# Side-chain replacements in a minibinder against a putative pterin-4-alpha-carbinolamine dehydratase

A phenylalanine projecting from a target helix, ringed by nonpolar binder side chains, was the most distinctive residue of the site. The target was a putative pterin-4-alpha-carbinolamine dehydratase from Gammaproteobacteria, and its partner was a 79-residue minibinder. All structures and binding effects described here were computed, and none was measured.

Target sequence: MNMPTLQLTAEQLAQALDTLNKTKGGWSLQDDKLSKQYKFSDFQHAFGFMTICALYCEKVNHHPEWSNVYNRVNVQLTTHDAAGISDKDVALAQQMDDIFTMLAH

Starting binder sequence: MKIEITDEMVRKLSEETGIIYIASIEPIDETNEKGEPRLKVEFRNKSGSIKFISYPTADEALLLFPGAREEVEEALKKQ

Folding the sequences together gives this model.
């Protein structure tokens, strides 16, 4: 039996947002999901970012709702079996920001 | 020092993750600033655990996936 994934309380979510936004910023709540848009210099960099992030997503078996147009990547994070935003979403958000920081954009 | 992403690196990484196959490609009523049509392309890996939607132009799609030329050209004929 797997331990259930729990959604964050309102206080935990506010604290997670504050922490995420101390470095690069840009995380907010949209449609009750943790949301950010990344911007790059061109399509190749935007697509490459998604490709590299996908390696982490496979490792942890947690995936964003995401899309790309030209140099932008739109990301929304939620945990369906928690019916909301969980620690998995916050961890993935942080990892995506870490990857973004490491790459030329 | 930041890591530069090249088209060769993206293609290689896509092979390792499986994000090299186009699951669907459809025309949409959108263009870029130069008037070039955009496509709606769903990318998947082999296991199906990854799904993302991209809206490239034909040139953008073929930069990374030159083997998809026939599919891209067929989609453009429908616009």

That phenylalanine, target Phe47, initially met binder Val10, Phe43, Phe52, Leu64 and Phe65. Each step below modified the working design, meaning the highest-ranked design so far, and was compared with it.

## Y55I and E60I

Binder Tyr55 rested on target Val69 and shared a backbone hydrogen bond with Asn68, while binder Glu60 lay against target Phe43. Replacing both with isoleucine caused a large predicted loss. The variant could not be placed reliably, and the two effects could not be separated.

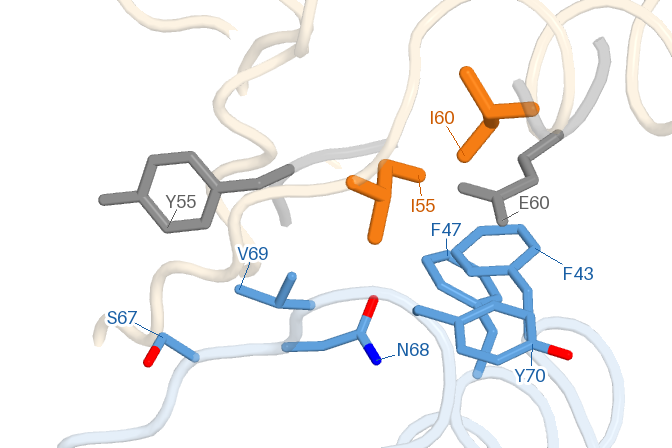
Y55I and E60I overlaid on the earlier pose, with old side chains gray, new ones orange, and target residues including Phe43, Asn68 and Val69 blue. The close-ups each come from a single predicted structure, whose polar contacts are dashed; the discussion ignores those that don't recur across predictions.

## R38Y and D59S

Binder Arg38, a loop residue touching target Val69, became tyrosine, and Asp59, a helix residue with no lasting target contact, became serine. Predicted affinity was essentially unchanged, and the pair was not kept. Tyr38 met target Tyr70 instead, and added packing elsewhere may have offset lost hydrogen bonds to target Glu58 and Asn68.

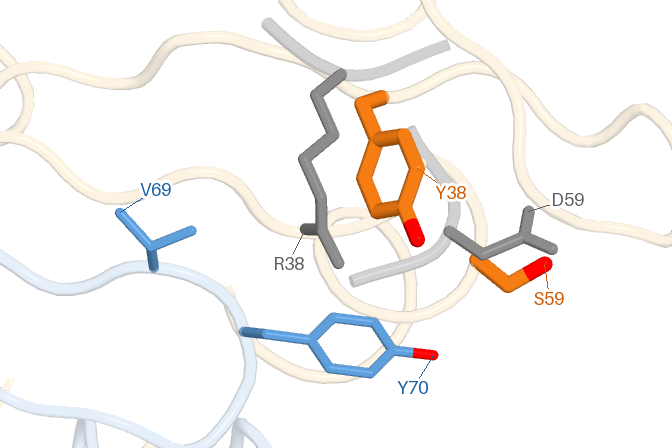
R38Y and D59S with target Val69 and Tyr70.

## E60V

Glu60, which leaned on target Phe43 from the binder's second helix, was changed to valine. The variant ranked far lower and had no dependable pose. Valine, like isoleucine, branches close to the backbone and suits helices poorly, which may have contributed.

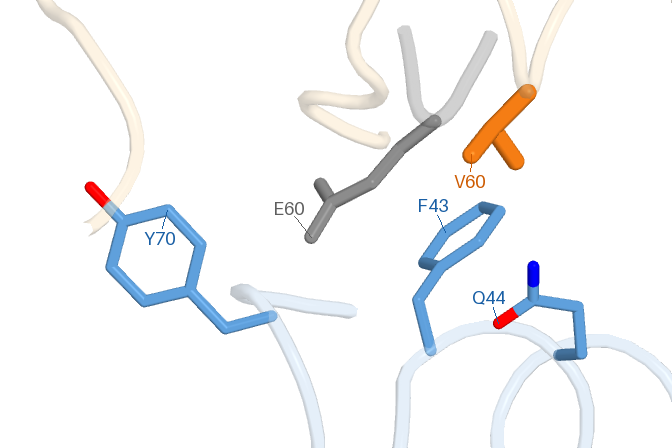
E60V with target Phe43, Gln44 and Tyr70.

## F43V

The binder's own Phe43, on its second strand, touched target Phe47. With valine there, predicted affinity was higher, and F43V entered the working design. Val43 still reached Phe47, and binder Ser54 now did too, suggesting that the smaller residue let its neighbours settle around the ring.

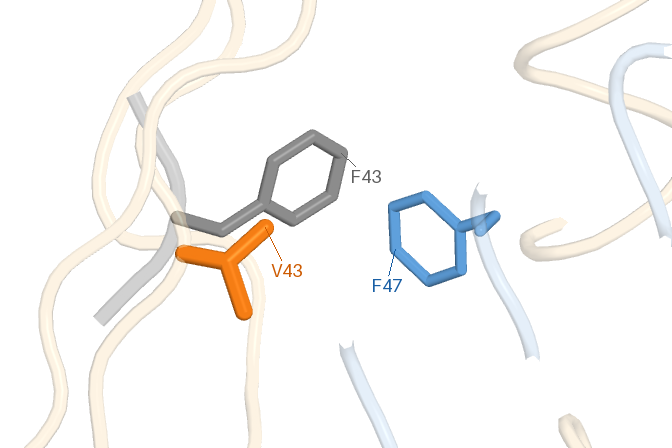
F43V beside target Phe47.

## I5S

Binder Ile5, in the N-terminal loop, nestled against target Gly48, Ile52 and Leu103, its backbone hydrogen-bonded to Gln44. Serine brought a predicted loss. It held no stable contact, and binder Lys2 lost its grip on the target's C-terminal end. Although binder Met9 moved onto Gly48 and Ile52, the loop apparently needed its own hydrophobic anchor.

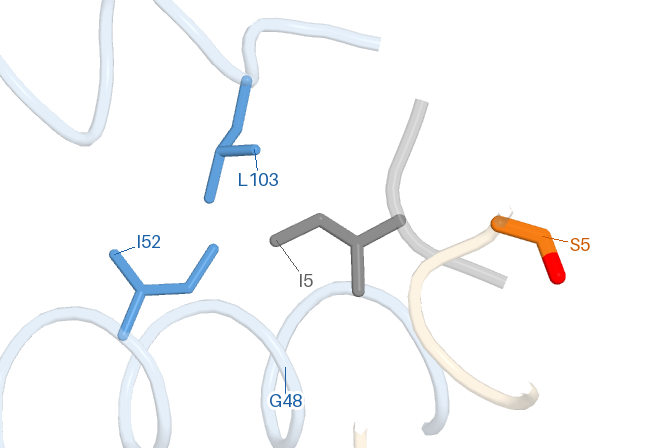
I5S with target Gly48, Ile52 and Leu103.

## F52M

On the binder's third strand, Phe52 contacted target Phe47, Met50 and Trp66. Its replacement by methionine ranked higher and was carried forward. Met52 had the same partners, so the contacts alone did not explain the gain. A flexible chain may have fitted this nonpolar surface better than a rigid ring.

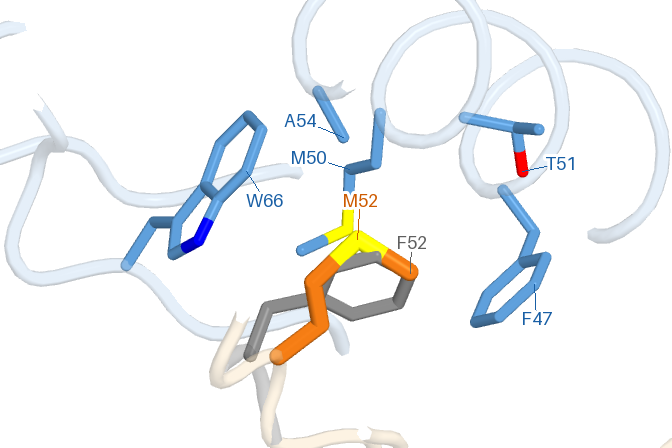
F52M with target Phe47, Met50 and Trp66.

## S54Y

Binder Ser54 touched target Phe47 and hydrogen-bonded to Asn68. Tyrosine in its place lowered predicted affinity sharply, leaving no credible binding pose. The bulky ring probably could not fit where serine's small hydroxyl had reached Asn68.

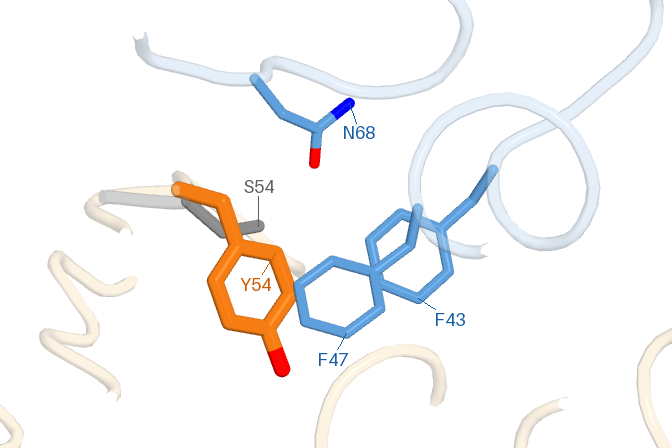
S54Y overlaid on the earlier pose, with target Phe43, Phe47 and Asn68.

## R38Y

This step replaced binder Arg38, still against target Val69, with tyrosine alone. The result was a large predicted loss. Tyr38 only grazed target Val69 and Tyr70, perhaps giving up one contact without securing another. Its earlier tolerance could have reflected either the accompanying D59S or the different residues then at binder positions 43 and 52.

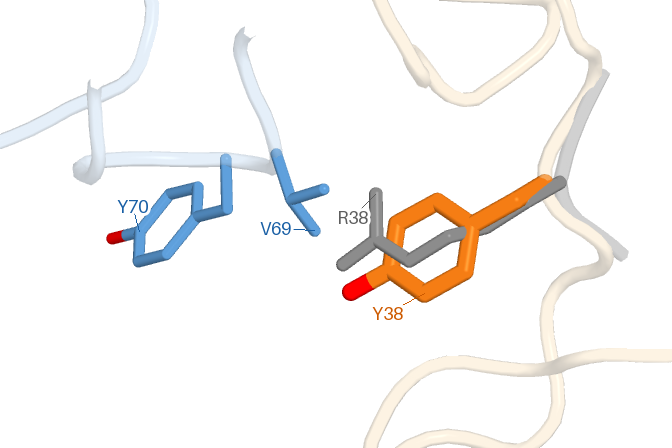
R38Y with target Val69 and Tyr70.

## Y55L

Leucine replaced binder Tyr55, which lay on target Val69 and paired through its backbone with Asn68. The variant ranked lower. Both interactions survived, so the contacts offered no clear reason.

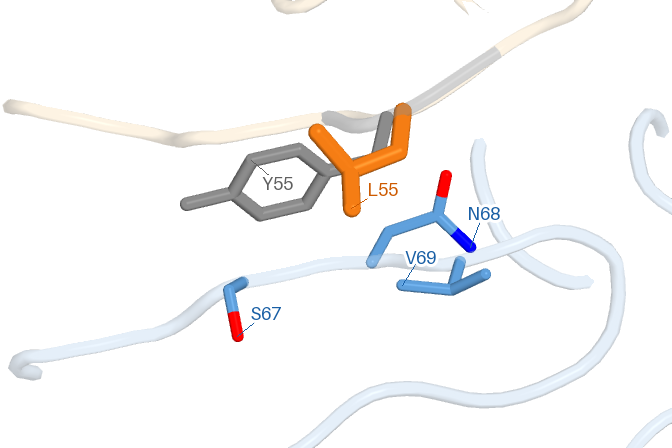
Y55L with target Ser67, Asn68 and Val69.

## E60F and L64V

In the binder's second helix, Glu60 became phenylalanine and Leu64 became valine. Both had touched target Phe43, and Leu64 also met Phe47. Predicted affinity was much lower, and no trustworthy pose emerged. Crowding at position 60 or lost reach at 64 could have been responsible.

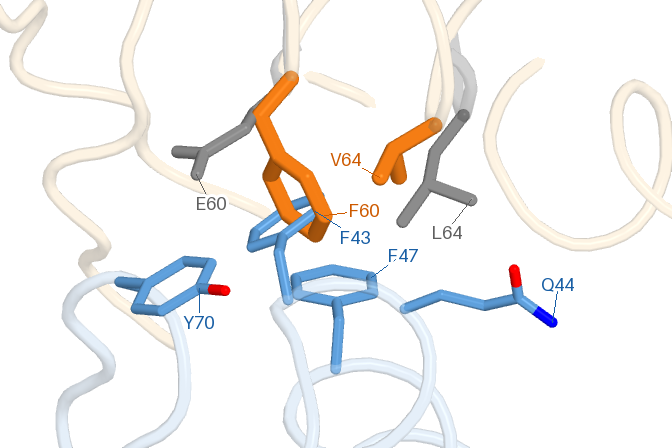
E60F and L64V overlaid on the earlier pose, with target Phe43, Gln44 and Phe47.

## Y55M

Binder Tyr55, the partner of target Asn68 and Val69, was next changed to methionine. A predicted loss followed, although those contacts persisted and binder Ile20 gained one with target Phe47. Together with the leucine result, this suggested that tyrosine's ring or hydroxyl supplied something the aliphatic chains lacked.

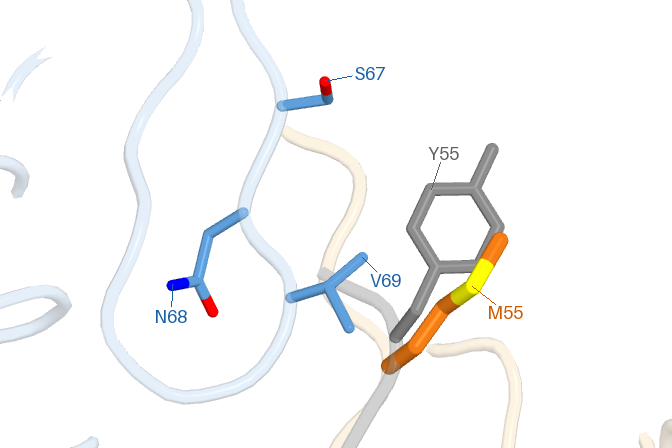
Y55M with target Ser67, Asn68 and Val69.

## I20V and N45Y

Binder Ile20, which brushed target Thr51, became valine, while binder Asn45, hydrogen-bonded to target Glu58, became tyrosine. The pair ranked far lower. Val20 had no persistent contact, whereas Tyr45 spread across target Ala54, Glu58, His63 and Trp66 and hydrogen-bonded to Trp66. This packing may not have repaid the lost bond to Glu58, but neither replacement was tested alone.

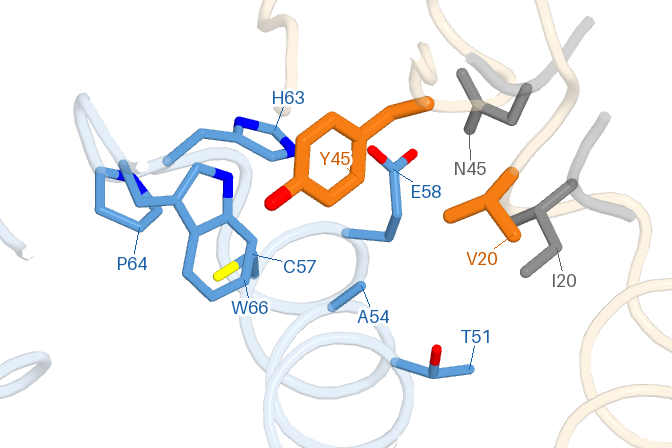
I20V and N45Y with target Thr51, Ala54, Glu58, His63 and Trp66.

## I20Y

Binder Ile20, in a loop at the edge of target Thr51, was replaced by tyrosine. Predicted affinity was lower. Tyr20 found no regular partner, binder Val43 left target Phe47, and binder Ser49 lost its backbone hydrogen bond to target His63. The ring may have disturbed the surrounding packing.

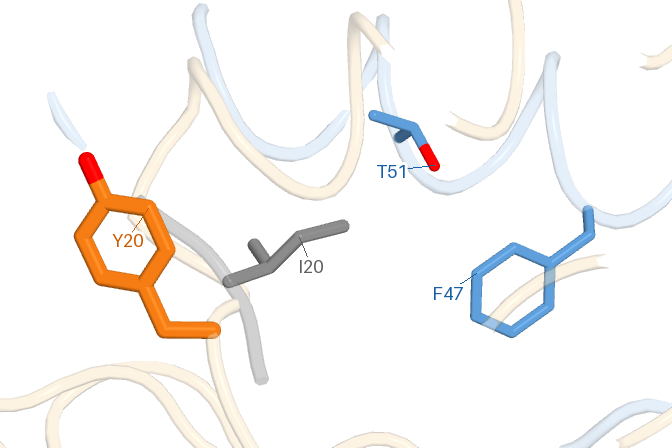
I20Y with target Phe47 and Thr51.

## D7A

Asp7, in the binder's first helix, made only glancing contact with target Gln44. Alanine produced a predicted gain and joined the working design. The contacts did not account for this, since Ala7 remained marginal and binder Ser49 lost its backbone bond to target His63. Alanine may have steadied the helix or removed an unhelpful charge.

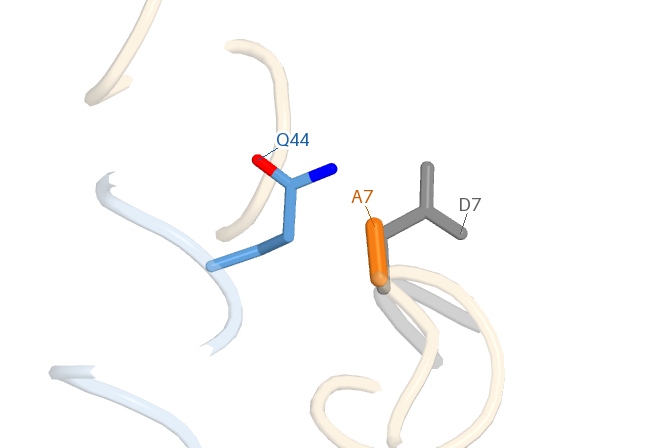
D7A near target Gln44.

## V43F and I50M

Binder Val43, against target Phe47, reverted to phenylalanine, and binder Ile50, a loop residue against target Glu58, became methionine. The combination ranked higher and became the working design. Binder Phe43 kept the Phe47 contact, and the new methionine reached target His63. Binder Val10, Leu13 and Ile19 gained packing along the target helix, although Ser49 lost its hydrogen bond to target Glu58. Valine's earlier advantage made I50M a plausible source of the gain, but the surroundings had since changed and no variant isolated it.

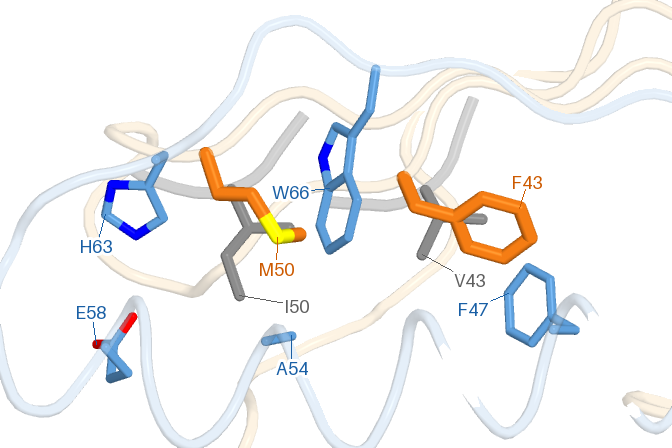
V43F and I50M with target Phe47, Glu58 and His63.

## L64Y

Tyrosine replaced binder Leu64, which bridged target Phe43 and Phe47. The variant ranked about level and was not adopted. Tyr64 kept both partners and added packing with target Gln44 and a hydrogen bond to its backbone. Contacts lost by binder Ile5, Val10 and Leu13 may have cancelled the benefit.

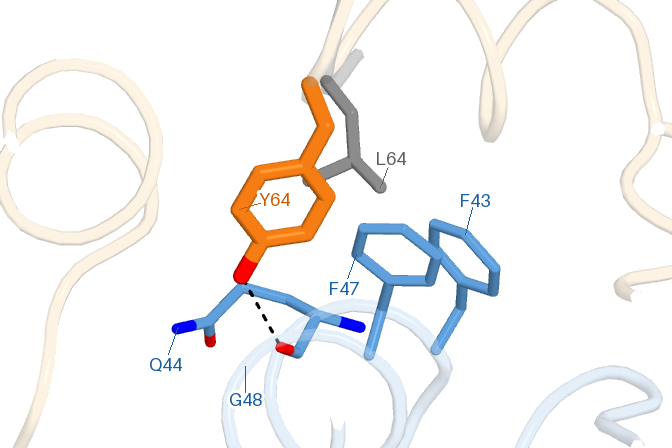
L64Y with target Phe43, Gln44 and Phe47.

## A7S

Binder Ala7, just within reach of target Gln44, became serine. Predicted affinity hardly moved, so alanine stayed. Ser7 sat more firmly against Gln44, and the backbone of binder Ile5 hydrogen-bonded to the same residue, but these peripheral contacts seemed to add little.

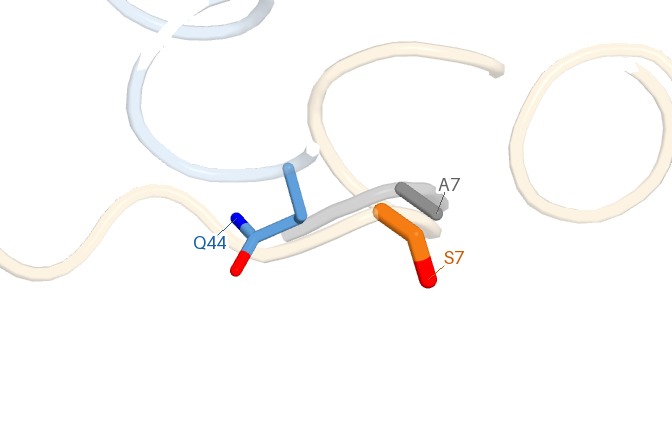
A7S near target Gln44.

## The design with D7A, I50M and F52M

The best design overall had this sequence: MKIEITAEMVRKLSEETGIIYIASIEPIDETNEKGEPRLKVEFRNKSGSMKMISYPTADEALLLFPGAREEVEEALKKQ

It ranked far higher than the start, and its interface was predicted with confidence. It differed only by D7A, I50M and F52M, because binder position 43 had returned to phenylalanine.

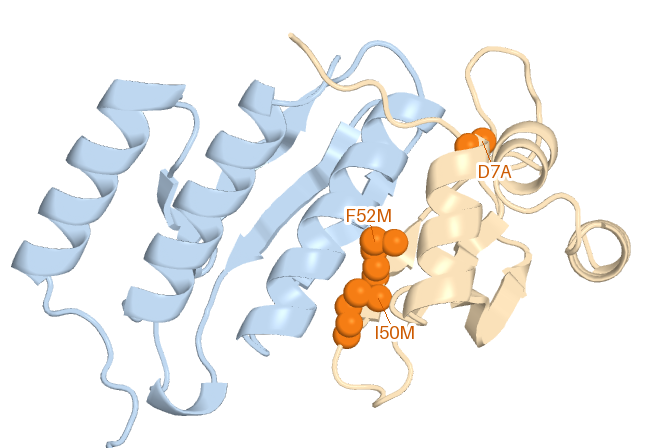
The final complex, with the target pale blue, the binder pale orange, and the side chains changed by D7A, I50M and F52M as orange spheres.

## What the target wanted from a binder

The predictions favored a closely fitted nonpolar surface around target Phe47, supplied by binder Val10, Ile20, Phe43, Met52, Leu64 and Phe65. Methionine was preferred to phenylalanine at position 52, while position 43 accepted valine or phenylalanine and position 64 tolerated tyrosine. They also favored a hydrophobic anchor at binder position 5, alanine or serine at 7 and, less certainly, methionine at 50 facing target His63.

Along the target strand from Trp66 to Val69, the preferred designs kept backbone pairing through binder Ile53 and Tyr55, a small hydrogen-bonding side chain at 54 and tyrosine itself at 55. They also retained binder Arg38, Asn45 and Glu60, against target Val69, Glu58 and Phe43 respectively.

The predictions argued against tyrosine at binder positions 20 and 54, or on its own at 38, and every variant with a hydrophobic residue at 60 ranked far lower. Additional contacts alone were a poor guide to higher predicted affinity.